Client: Which surface of the target does this nanobody cover?

Consultant: On putative phosphoserine phosphatase 2 from Hydrogenobacter thermophilus, it covers a helical patch rich in aromatic residues and leucines, along with neighbouring, more polar loops. All structures and binding outcomes here come from computation, not measurement.

Client: Here is the target: MKRLYLVRHAQSEYNEKGIFQGRLDSDLTPLGFVQARLLAREFLKKKVDIIYSSPQRRAYKTALTISDMLGTQLVVDERLREMSFGEYEGKHFWSMLEAHKDVFLNWLSNPVKHPLPTQESMEEFEKRVRSFLEDVKSSHYQNMLIVAHGGTLHAIVCLLTGIGLENLWNIHMDNAGITEIHMEGEKSTLVYLNKLCHTRQLT

And the starting binder: QLQLVESGGGLVQAGGSMRLSCAASRNIVVFIMGWHRQAPGKQRELVAKIFLTNPDYADSVKGRFTISRDNTKNTVYLQMNSLKVEDTAVYYCAAQSRFTNVEYWGQGTQVTVSS

Co-folded model of the target and the binder:
Amino acid sequence: MKRLYLVRHAQSEYNEKGIFQGRLDSDLTPLGFVQARLLAREFLKKKVDIIYSSPQRRAYKTALTISDMLGTQLVVDERLREMSFGEYEGKHFWSMLEAHKDVFLNWLSNPVKHPLPTQESMEEFEKRVRSFLEDVKSSHYQNMLIVAHGGTLHAIVCLLTGIGLENLWNIHMDNAGITEIHMEGEKSTLVYLNKLCHTRQLT
Amino acid sequence: QLQLVESGGGLVQAGGSMRLSCAASRNIVVFIMGWHRQAPGKQRELVAKIFLTNPDYADSVKGRFTISRDNTKNTVYLQMNSLKVEDTAVYYCAAQSRFTNVEYWGQGTQVTVSS
């Protein structure tokens, strides 16, 4: 049985400002660094054989904080990058609702049927995520931590549980939220989604 | 910015019912909407939240309270049944962005449950 821990990166500057990031790069906020340290403390209680991270700074710095505390190998994987949102990157989410309401709402309801104009195609996105998951399935590591982004981690959940990418935005993960999946043969079990107990002391 | 305005609070006898409303100044579809409460001398606690159509409740209110949302009216409701004196608190509407950590809060509405 394999244990897969999915962690959405800690708070970034653009999260705080309400800006769509996609492939844009921003650093962790001071709160983000605190969240990353609390994540690391939580993972001291767990077996983690290897950490995979998106190369994007917000994910990499979150993963590095955990890797440094645990002493666990950290591997950067380009397939874990966030979905590209194309021309919508850098826009405030209020600007999206005001200027592009129907496009945005349709995308939220079913991004397979209603992709954003200029985004990374859902076919390409699915292909790279599935490619990564094939390596996870064939890995000799049993306990893996994956640090990435909302879109990419939602896709991992959708693909492993078989609910399909039309449900990509029917899942929610907070910054520093932890999701746990168990894999046995071809069966995957979602054990918990978006666990936040480790960050509650940030009130 | 998003403004949230609660209404529907007041005085109610134990065992009674009350419905709170939260009117949002803008589209709420991109938010996880919730109700929190703060009783005198206690910390503010989550009462209920709703992600899309999927509600989640604190154990203390499960089976008695129902959260719902009407995205066309930008409004969230909390139906409170079988009220107890322990439910006395200021109730706050909250919105958390689905894509960021930005949170918005209402001013609160007092709910007082008399024995």
């Amino acid at each position: 049985m394999k244990r897969l821990y999915l962690v959405r990166h800690a708070q970034s500057e653009y999260n705080e400002k309400g800006i769509f990031q996609g492939r844009l790069d921003s650093d962790l906020t001071p709160l983000g660094f605190v969240q990353a340290r609390l994540l690391a403390r939580e993972f001291l209680k767990k077996k983690v054989d290897i950490i995979y991270s998106s190369p994007q700074r917000r994910a990499y710095k979150t993963a590095l904080t955990i890797s440094d505390m645990l002493g666990t190998q950290l591997v950067v994987d380009e397939r874990l990058r966030e979905m590209s949102f194309g021309e919508y990157e850098g826009k405030h989410f209020w600007s999206m609702l005001e200027a592009h309401k129907d496009v945005f709402l349709n995308w939220l309801s079913n991004p397979v049927k209603h992709p954003l104009p200029t985004q990374e195609s859902m076919e390409e996105f699915e292909k790279r995520v599935r490619s990564f998951l094939e390596d996870v399935k064939s890995s000799h590591y049993q306990n893996m931590l994956i640090v990435a982004h909302g879109g990419t981690l939602h896709a991992i959940v959708c693909l492993l549980t078989g609910i399909g990418l039309e449900n990509l935005w029917n899942i929610h993960m907070d910054n520093a939220g932890i999701t746990e999946i168990h894999m046995e043969g071809e069966k995957s079990t979602l054990v918990y989604l978006n666990k936040l107990c480790h960050t509650r002391q940030l009130t | 910015q998003l403004q949230l305005v609660e209404s529907g609070g007041g005085l109610v006898q134990a065992g009674g019912s009350m419905r709170l409303s939260c009117a949002a100044s803008r589209n709420i579809v991109v938010f996880i909407m919730g109700w929190h409460r703060q009783a005198p001398g206690k910390q503010r606690e989550l009462v209920a939240k709703i992600f899309l159509t999927n509600p989640d409740y604190a154990d203390s209110v499960k089976g008695r309270f129902t959260i719902s949302r009407d995205n066309t009216k930008n409004t969230v409701y909390l139906q409170m049944n079988s009220l107890k004196v322990e439910d006395t608190a200021v109730y706050y509407c909250a919105a958390q962005s689905r894509f960021t950590n930005v949170e918005y809060w209402g001013q609160g509405t007092q709910v007082t449950v008399s024995s």

What comes of swapping binder Val30 to Leu and Ile32 to Ser?

Consultant: Predicted affinity falls sharply. In CDR1, Val30 rests against target Phe93, Leu97 and Phe104, and Ile32 against target His172. The candidate has no reliable pose; leucine may crowd the patch, but neither swap is isolated.

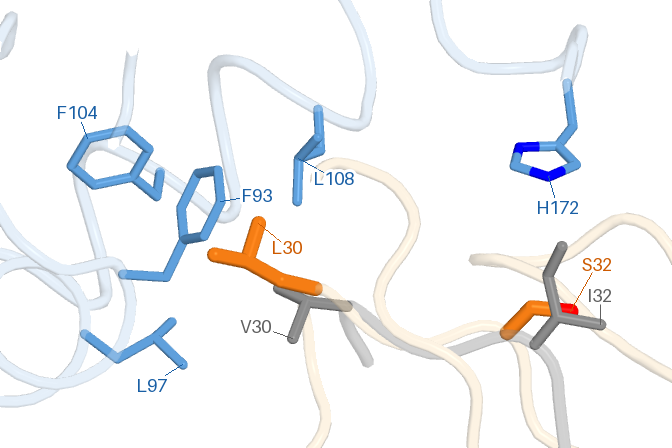
Val30 to Leu and Ile32 to Ser near target Phe93 and His172, with old side chains gray, new ones orange and target residues blue. These views use one predicted model apiece and draw its polar contacts as dashes; a bond that most other predictions lack is treated as absent in the text.

Client: And Leu52 to Arg with Gln96 to Glu?

Consultant: The predicted effect is strongly negative. Originally, CDR2's Leu52 touches target Asn170, and CDR3's Gln96 hydrogen-bonds to target Asp174. Glutamate might repel that aspartate, though no trustworthy pose shows it.

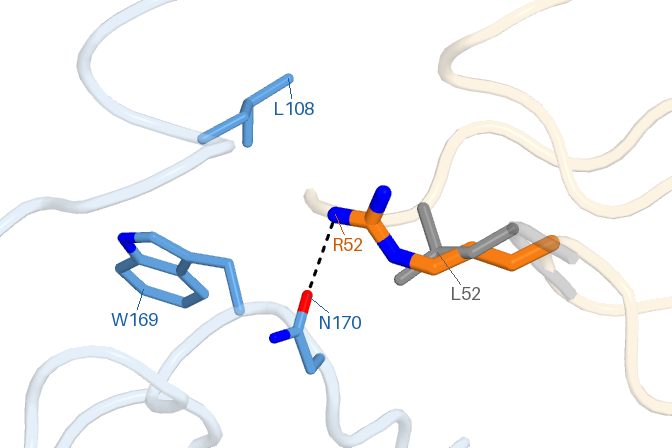
Leu52 to Arg near target Leu108, Trp169 and Asn170.

Client: What about Phe51 to Trp and Arg98 to Asp?

Consultant: They are predicted to impair binding severely. Phe51 lies against target Asn170, Ile171 and His172, while Arg98 hydrogen-bonds to the target's Trp169 backbone. Added bulk or reversed charge could be responsible, but the new placement is uncertain.

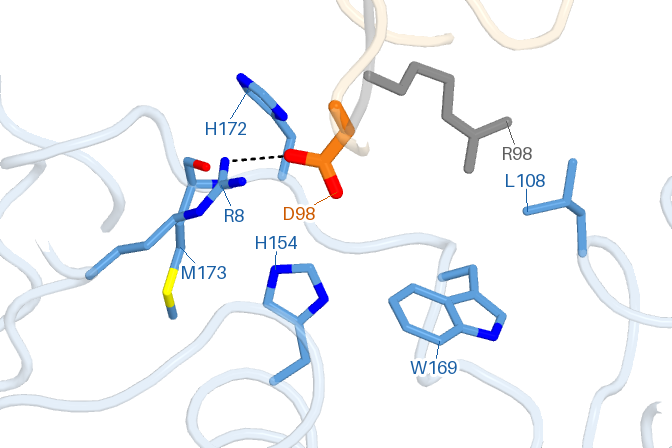
Arg98 to Asp near target Arg8, Trp169 and His172.

Client: Phe99 to Glu alone?

Consultant: Predicted affinity falls steeply. Phe99, in CDR3, nestles among target Phe20, Phe104, Trp107, Leu108 and Trp169. No dependable pose emerges with glutamate, probably because burying a charge in that hydrophobic pocket is costly. The starting design remains the reference, our best so far.

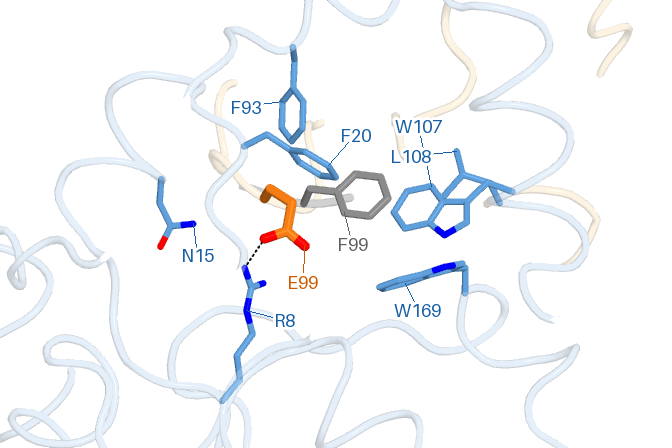
Phe99 to Glu near target Phe20, Trp107 and Trp169.

Client: How does Val102 to Leu fare?

Consultant: It is predicted to improve binding and becomes the reference. Valine only grazes target Asn15, Glu16 and Gly18, whereas leucine settles against target Gly18 and Phe93, so extra reach may help. Binder Asn101 gains a backbone hydrogen bond with target Asn15, although Phe99 loses its own to target Arg8.

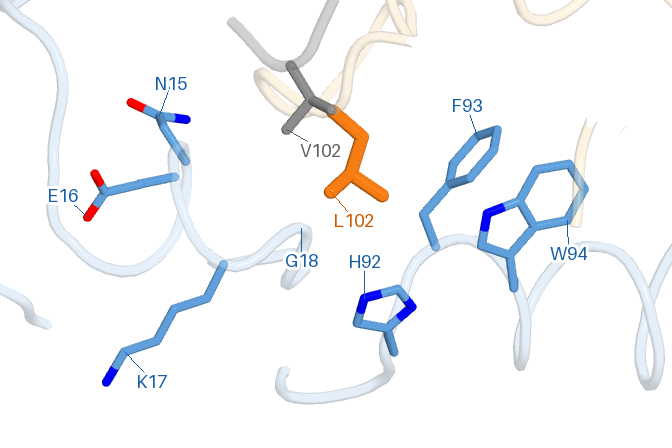
Val102 to Leu near target Asn15, Gly18 and Phe93.

Client: Val30 to Ala with Arg98 to Met?

Consultant: Predicted affinity is about level, so the reference stays. Alanine keeps target Phe93 and Leu97 but loses Phe104, and methionine gives up the hydrogen bond to target Trp169. New contacts from binder Asn27 to target Leu97 and Lys101 may compensate.

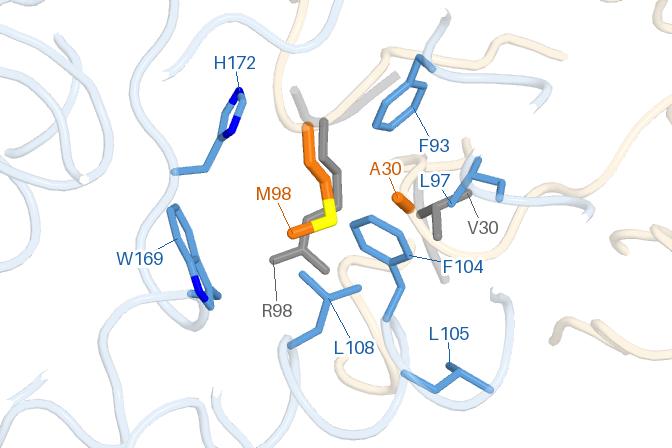
Val30 to Ala and Arg98 to Met near target Phe93, Leu97 and Trp169.

Client: What of Gln96 to Met and Asn101 to Leu?

Consultant: The predicted effect is heavily negative. In the reference, Gln96 merely brushes target Asp174, but Asn101 hydrogen-bonds with target Asn15 and Asn175. Two greasy side chains may suit this polar area poorly; the candidate cannot be placed reliably.

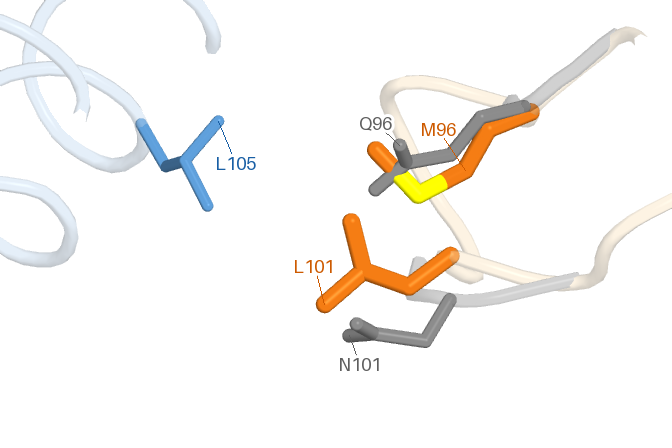
Gln96 to Met and Asn101 to Leu, with the old binder overlaid on the new pose and target Leu105 drawn.

Client: Suppose Val30 to Ala and Arg98 to Met come with Phe31 to Leu?

Consultant: Predicted affinity rises greatly, and all three enter the reference. Ala30 touches target Leu97, while Met98 lies against target Trp169 and His172, its backbone bonding to target Arg8. Since that pair alone is neutral, Leu31 makes the difference in this setting. It meets target Phe93 and Trp94 just as phenylalanine does, so its smaller size perhaps lets the loops reseat.

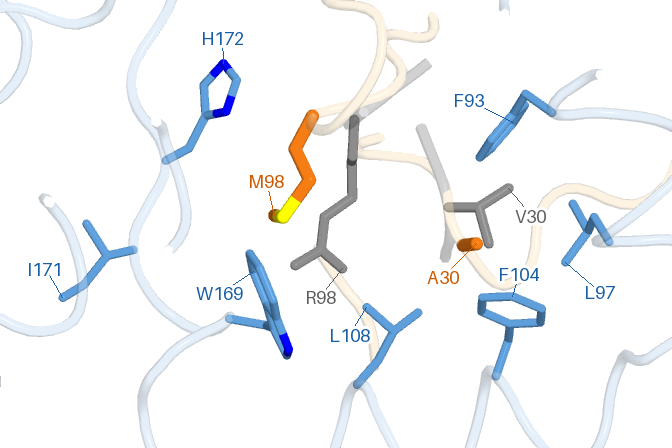
Val30 to Ala and Arg98 to Met near target Leu97, Trp169 and His172.

Client: Gln96 to Lys and Ser97 to Asn?

Consultant: The predicted effect is slightly positive, and both are kept. Lysine trades hydrogen bonds to target His172 and Asp174 for a salt bridge with that aspartate. Asparagine, like serine, touches target Phe93. Binder Tyr104 loses its hydrogen bond to target Trp94, possibly limiting the gain.

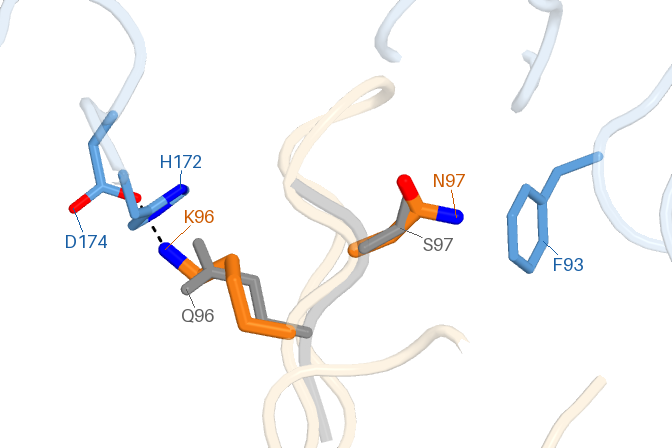
Gln96 to Lys and Ser97 to Asn near target Phe93, His172 and Asp174.

Client: What does Val29 to Ile do?

Consultant: Predicted affinity hardly moves, and valine stays. Both side chains contact target Lys101 and Leu105, so the extra carbon finds no new partner.

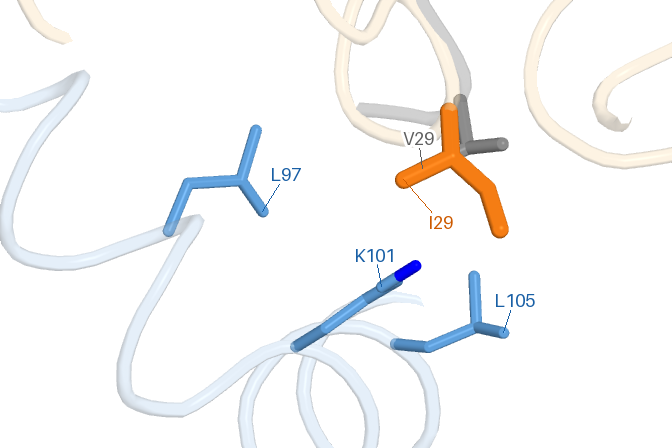
Val29 to Ile near target Leu97, Lys101 and Leu105.

Client: And Val29 to Ile together with Ile32 to Tyr?

Consultant: The predicted effect is neutral, leaving the reference alone. Ile29 reaches target Leu97 in place of Leu105. Tyrosine leans on target His172 as isoleucine does, apparently gaining little from its ring.

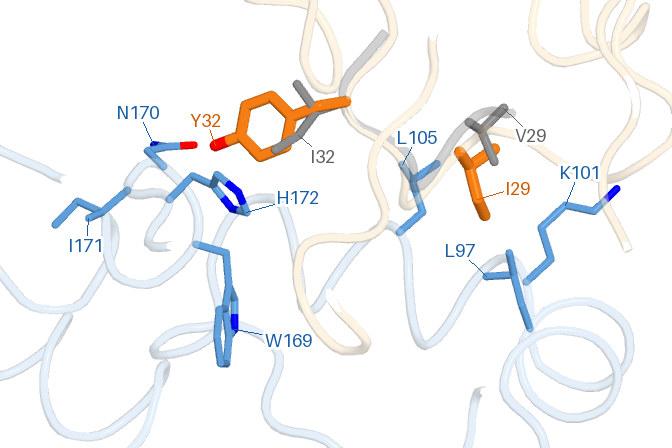
Val29 to Ile and Ile32 to Tyr near target Leu97, Lys101 and His172.

Client: How about Lys96 to Gln with Leu102 to Ala?

Consultant: Predicted affinity is essentially unchanged, so neither is adopted. Glutamine replaces the salt bridge with hydrogen bonds to target His172 and Asp174, plausibly a fair exchange. Alanine makes no lasting contact, but Leu102 only skims the target in this reference.

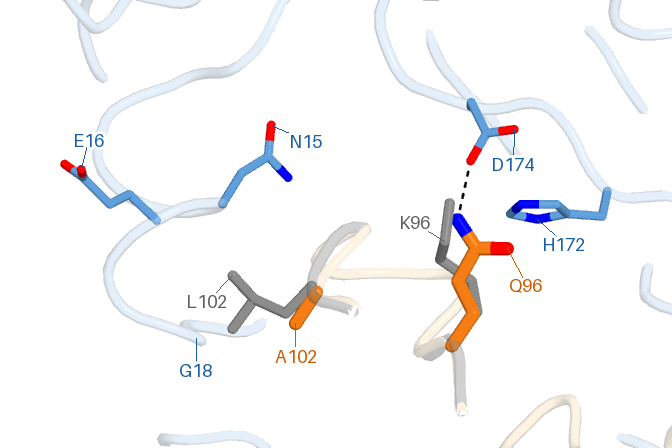
Lys96 to Gln and Leu102 to Ala near target Glu16, His172 and Asp174.

Client: Val29 to Phe and Ile32 to Ser?

Consultant: They are predicted neither to improve nor to impair binding, and the reference holds. Phenylalanine adds contacts with target Leu97 and Phe104, while serine nearly lets go of target His172. A gain and a loss may cancel.

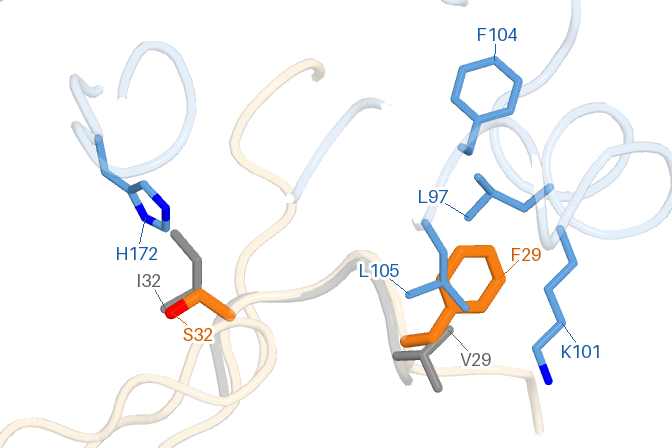
Val29 to Phe and Ile32 to Ser near target Leu97, Phe104 and His172.

Client: What follows from Lys96 to His and Asn97 to Trp?

Consultant: Predicted affinity falls a long way. Histidine hydrogen-bonds to target His172, but the salt bridge to target Asp174 is gone. Tryptophan spreads from target Phe93 onto Trp94, Leu97 and Phe104, yet binder Met98 and Thr100 lose backbone hydrogen bonds to target Arg8 and Asn15. The bulky ring may lever CDR3 out of place.

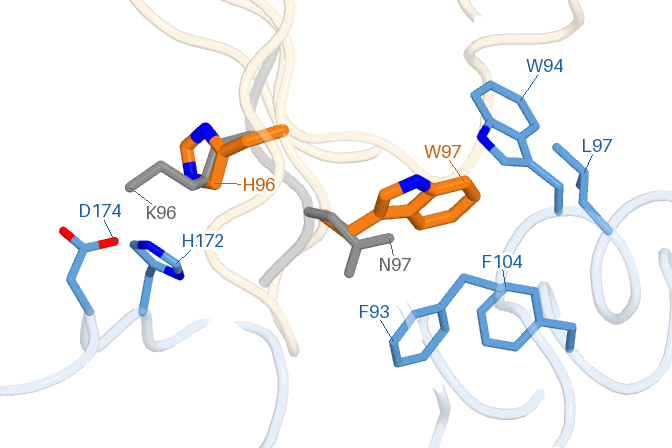
Lys96 to His and Asn97 to Trp near target Phe93, Trp94 and Asp174.

Client: Leu52 to Arg with Leu102 to Gln?

Consultant: This candidate is predicted to improve binding slightly and becomes the reference. Where Leu52 rests on target Leu108 and Ser109, arginine hydrogen-bonds to target Asn170 and the backbones of Leu108 and Trp169. Gln102 bonds to the target's Glu16 backbone. Arginine is tolerated here, which casts suspicion on Glu96 in their earlier pairing.

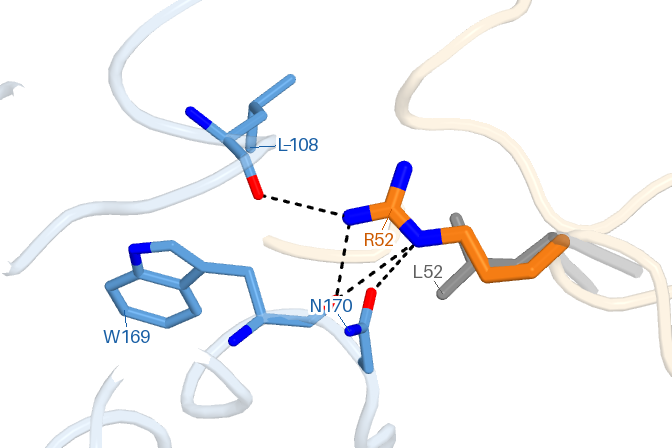
Leu52 to Arg near target Leu108, Trp169 and Asn170, with the old binder overlaid on the new pose.

Client: And Ile32 to Val with Gln102 to Leu?

Consultant: Predicted affinity rises, and both swaps carry forward. Valine keeps the contact with target His172, leucine lies against target Glu16 instead of hydrogen-bonding to it, and binder Met98 gains a backbone bond to target Arg8. These modest shifts do not clearly explain the result.

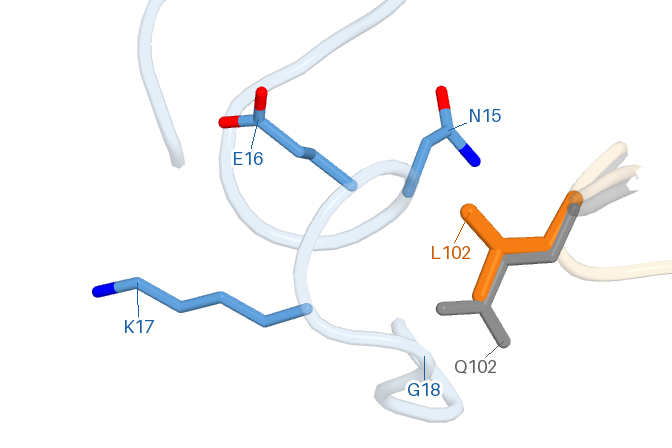
Gln102 to Leu near target Asn15, Glu16 and Gly18.

Client: On this reference, what do Lys96 to His and Asn97 to Trp do?

Consultant: The predicted effect is again strongly negative. His96 scarcely reaches target Asp174, forfeiting the salt bridge. Trp97 covers target Phe93, Trp94 and Leu97, but binder Leu31 loses target Trp94, and Met98 loses its bond to target Arg8. Broader contact at one position seems to cost its neighbours.

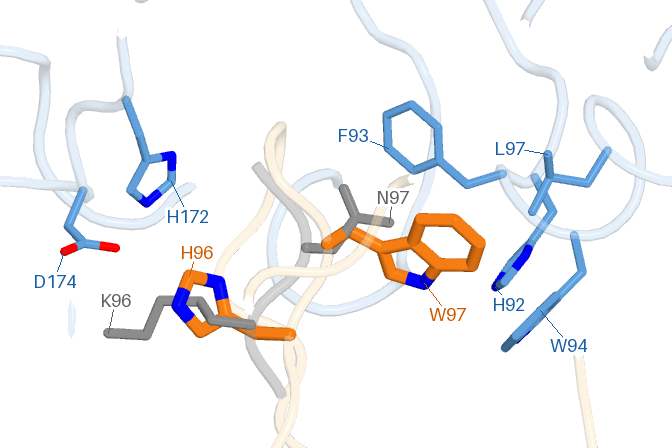
Lys96 to His and Asn97 to Trp near target Phe93, Leu97 and Asp174.

Client: What about Arg26 to Trp, Met98 to Tyr and Phe99 to Trp?

Consultant: Together they are predicted to impair binding greatly. Arg26 forms a salt bridge with target Glu98, Met98 touches target Trp169, and Phe99 fills the aromatic pocket. Lost charge pairing or overcrowding could explain it, but there is no credible pose to judge from.

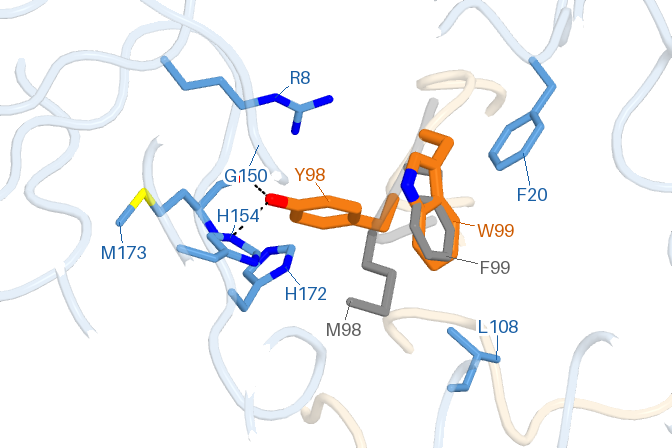
Met98 to Tyr and Phe99 to Trp near target Arg8, Phe20 and Leu108.

Client: Which design is best overall?

Consultant: The reference carrying Ala30, Leu31, Val32, Arg52, Lys96, Asn97, Met98 and Leu102. Its predicted affinity is far above the starting design's, and its interface is modelled with confidence: QLQLVESGGGLVQAGGSMRLSCAASRNIVALVMGWHRQAPGKQRELVAKIFRTNPDYADSVKGRFTISRDNTKNTVYLQMNSLKVEDTAVYYCAAKNMFTNLEYWGQGTQVTVSS

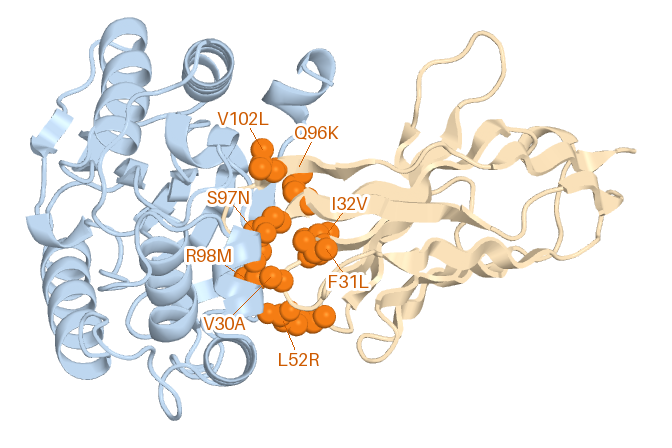
The whole final complex, with the target pale blue, the binder pale orange and side chains that differ from the start as orange spheres.

Client: So what does this target want from a binder?

Consultant: The predictions favor a hydrophobic core with polar partners around it. Binder Phe99 anchors it among target Phe20, Phe93, Trp107, Leu108 and Trp169, with Met98 alongside and CDR3 backbone hydrogen bonds to target Arg8 and Asn15. In CDR1 they favor compact nonpolar side chains: Ala30 and Leu31 against target Phe93 and Trp94, and Val32 against target His172. Binder positions 29 and 32 tolerate some variety, and leucine suits 102.

Around that core, they favor binder Arg26 opposite target Glu98, Arg52 donating hydrogen bonds to target Trp169 and Asn170, and lysine or glutamine at 96 beside target Asp174, with binder Asn101 nearby. They disfavor glutamate at binder position 99. On evidence from combined swaps only, they also disfavor acids at 96 or 98, nonpolar replacements at 96 and 101, and larger rings at 97 through 99.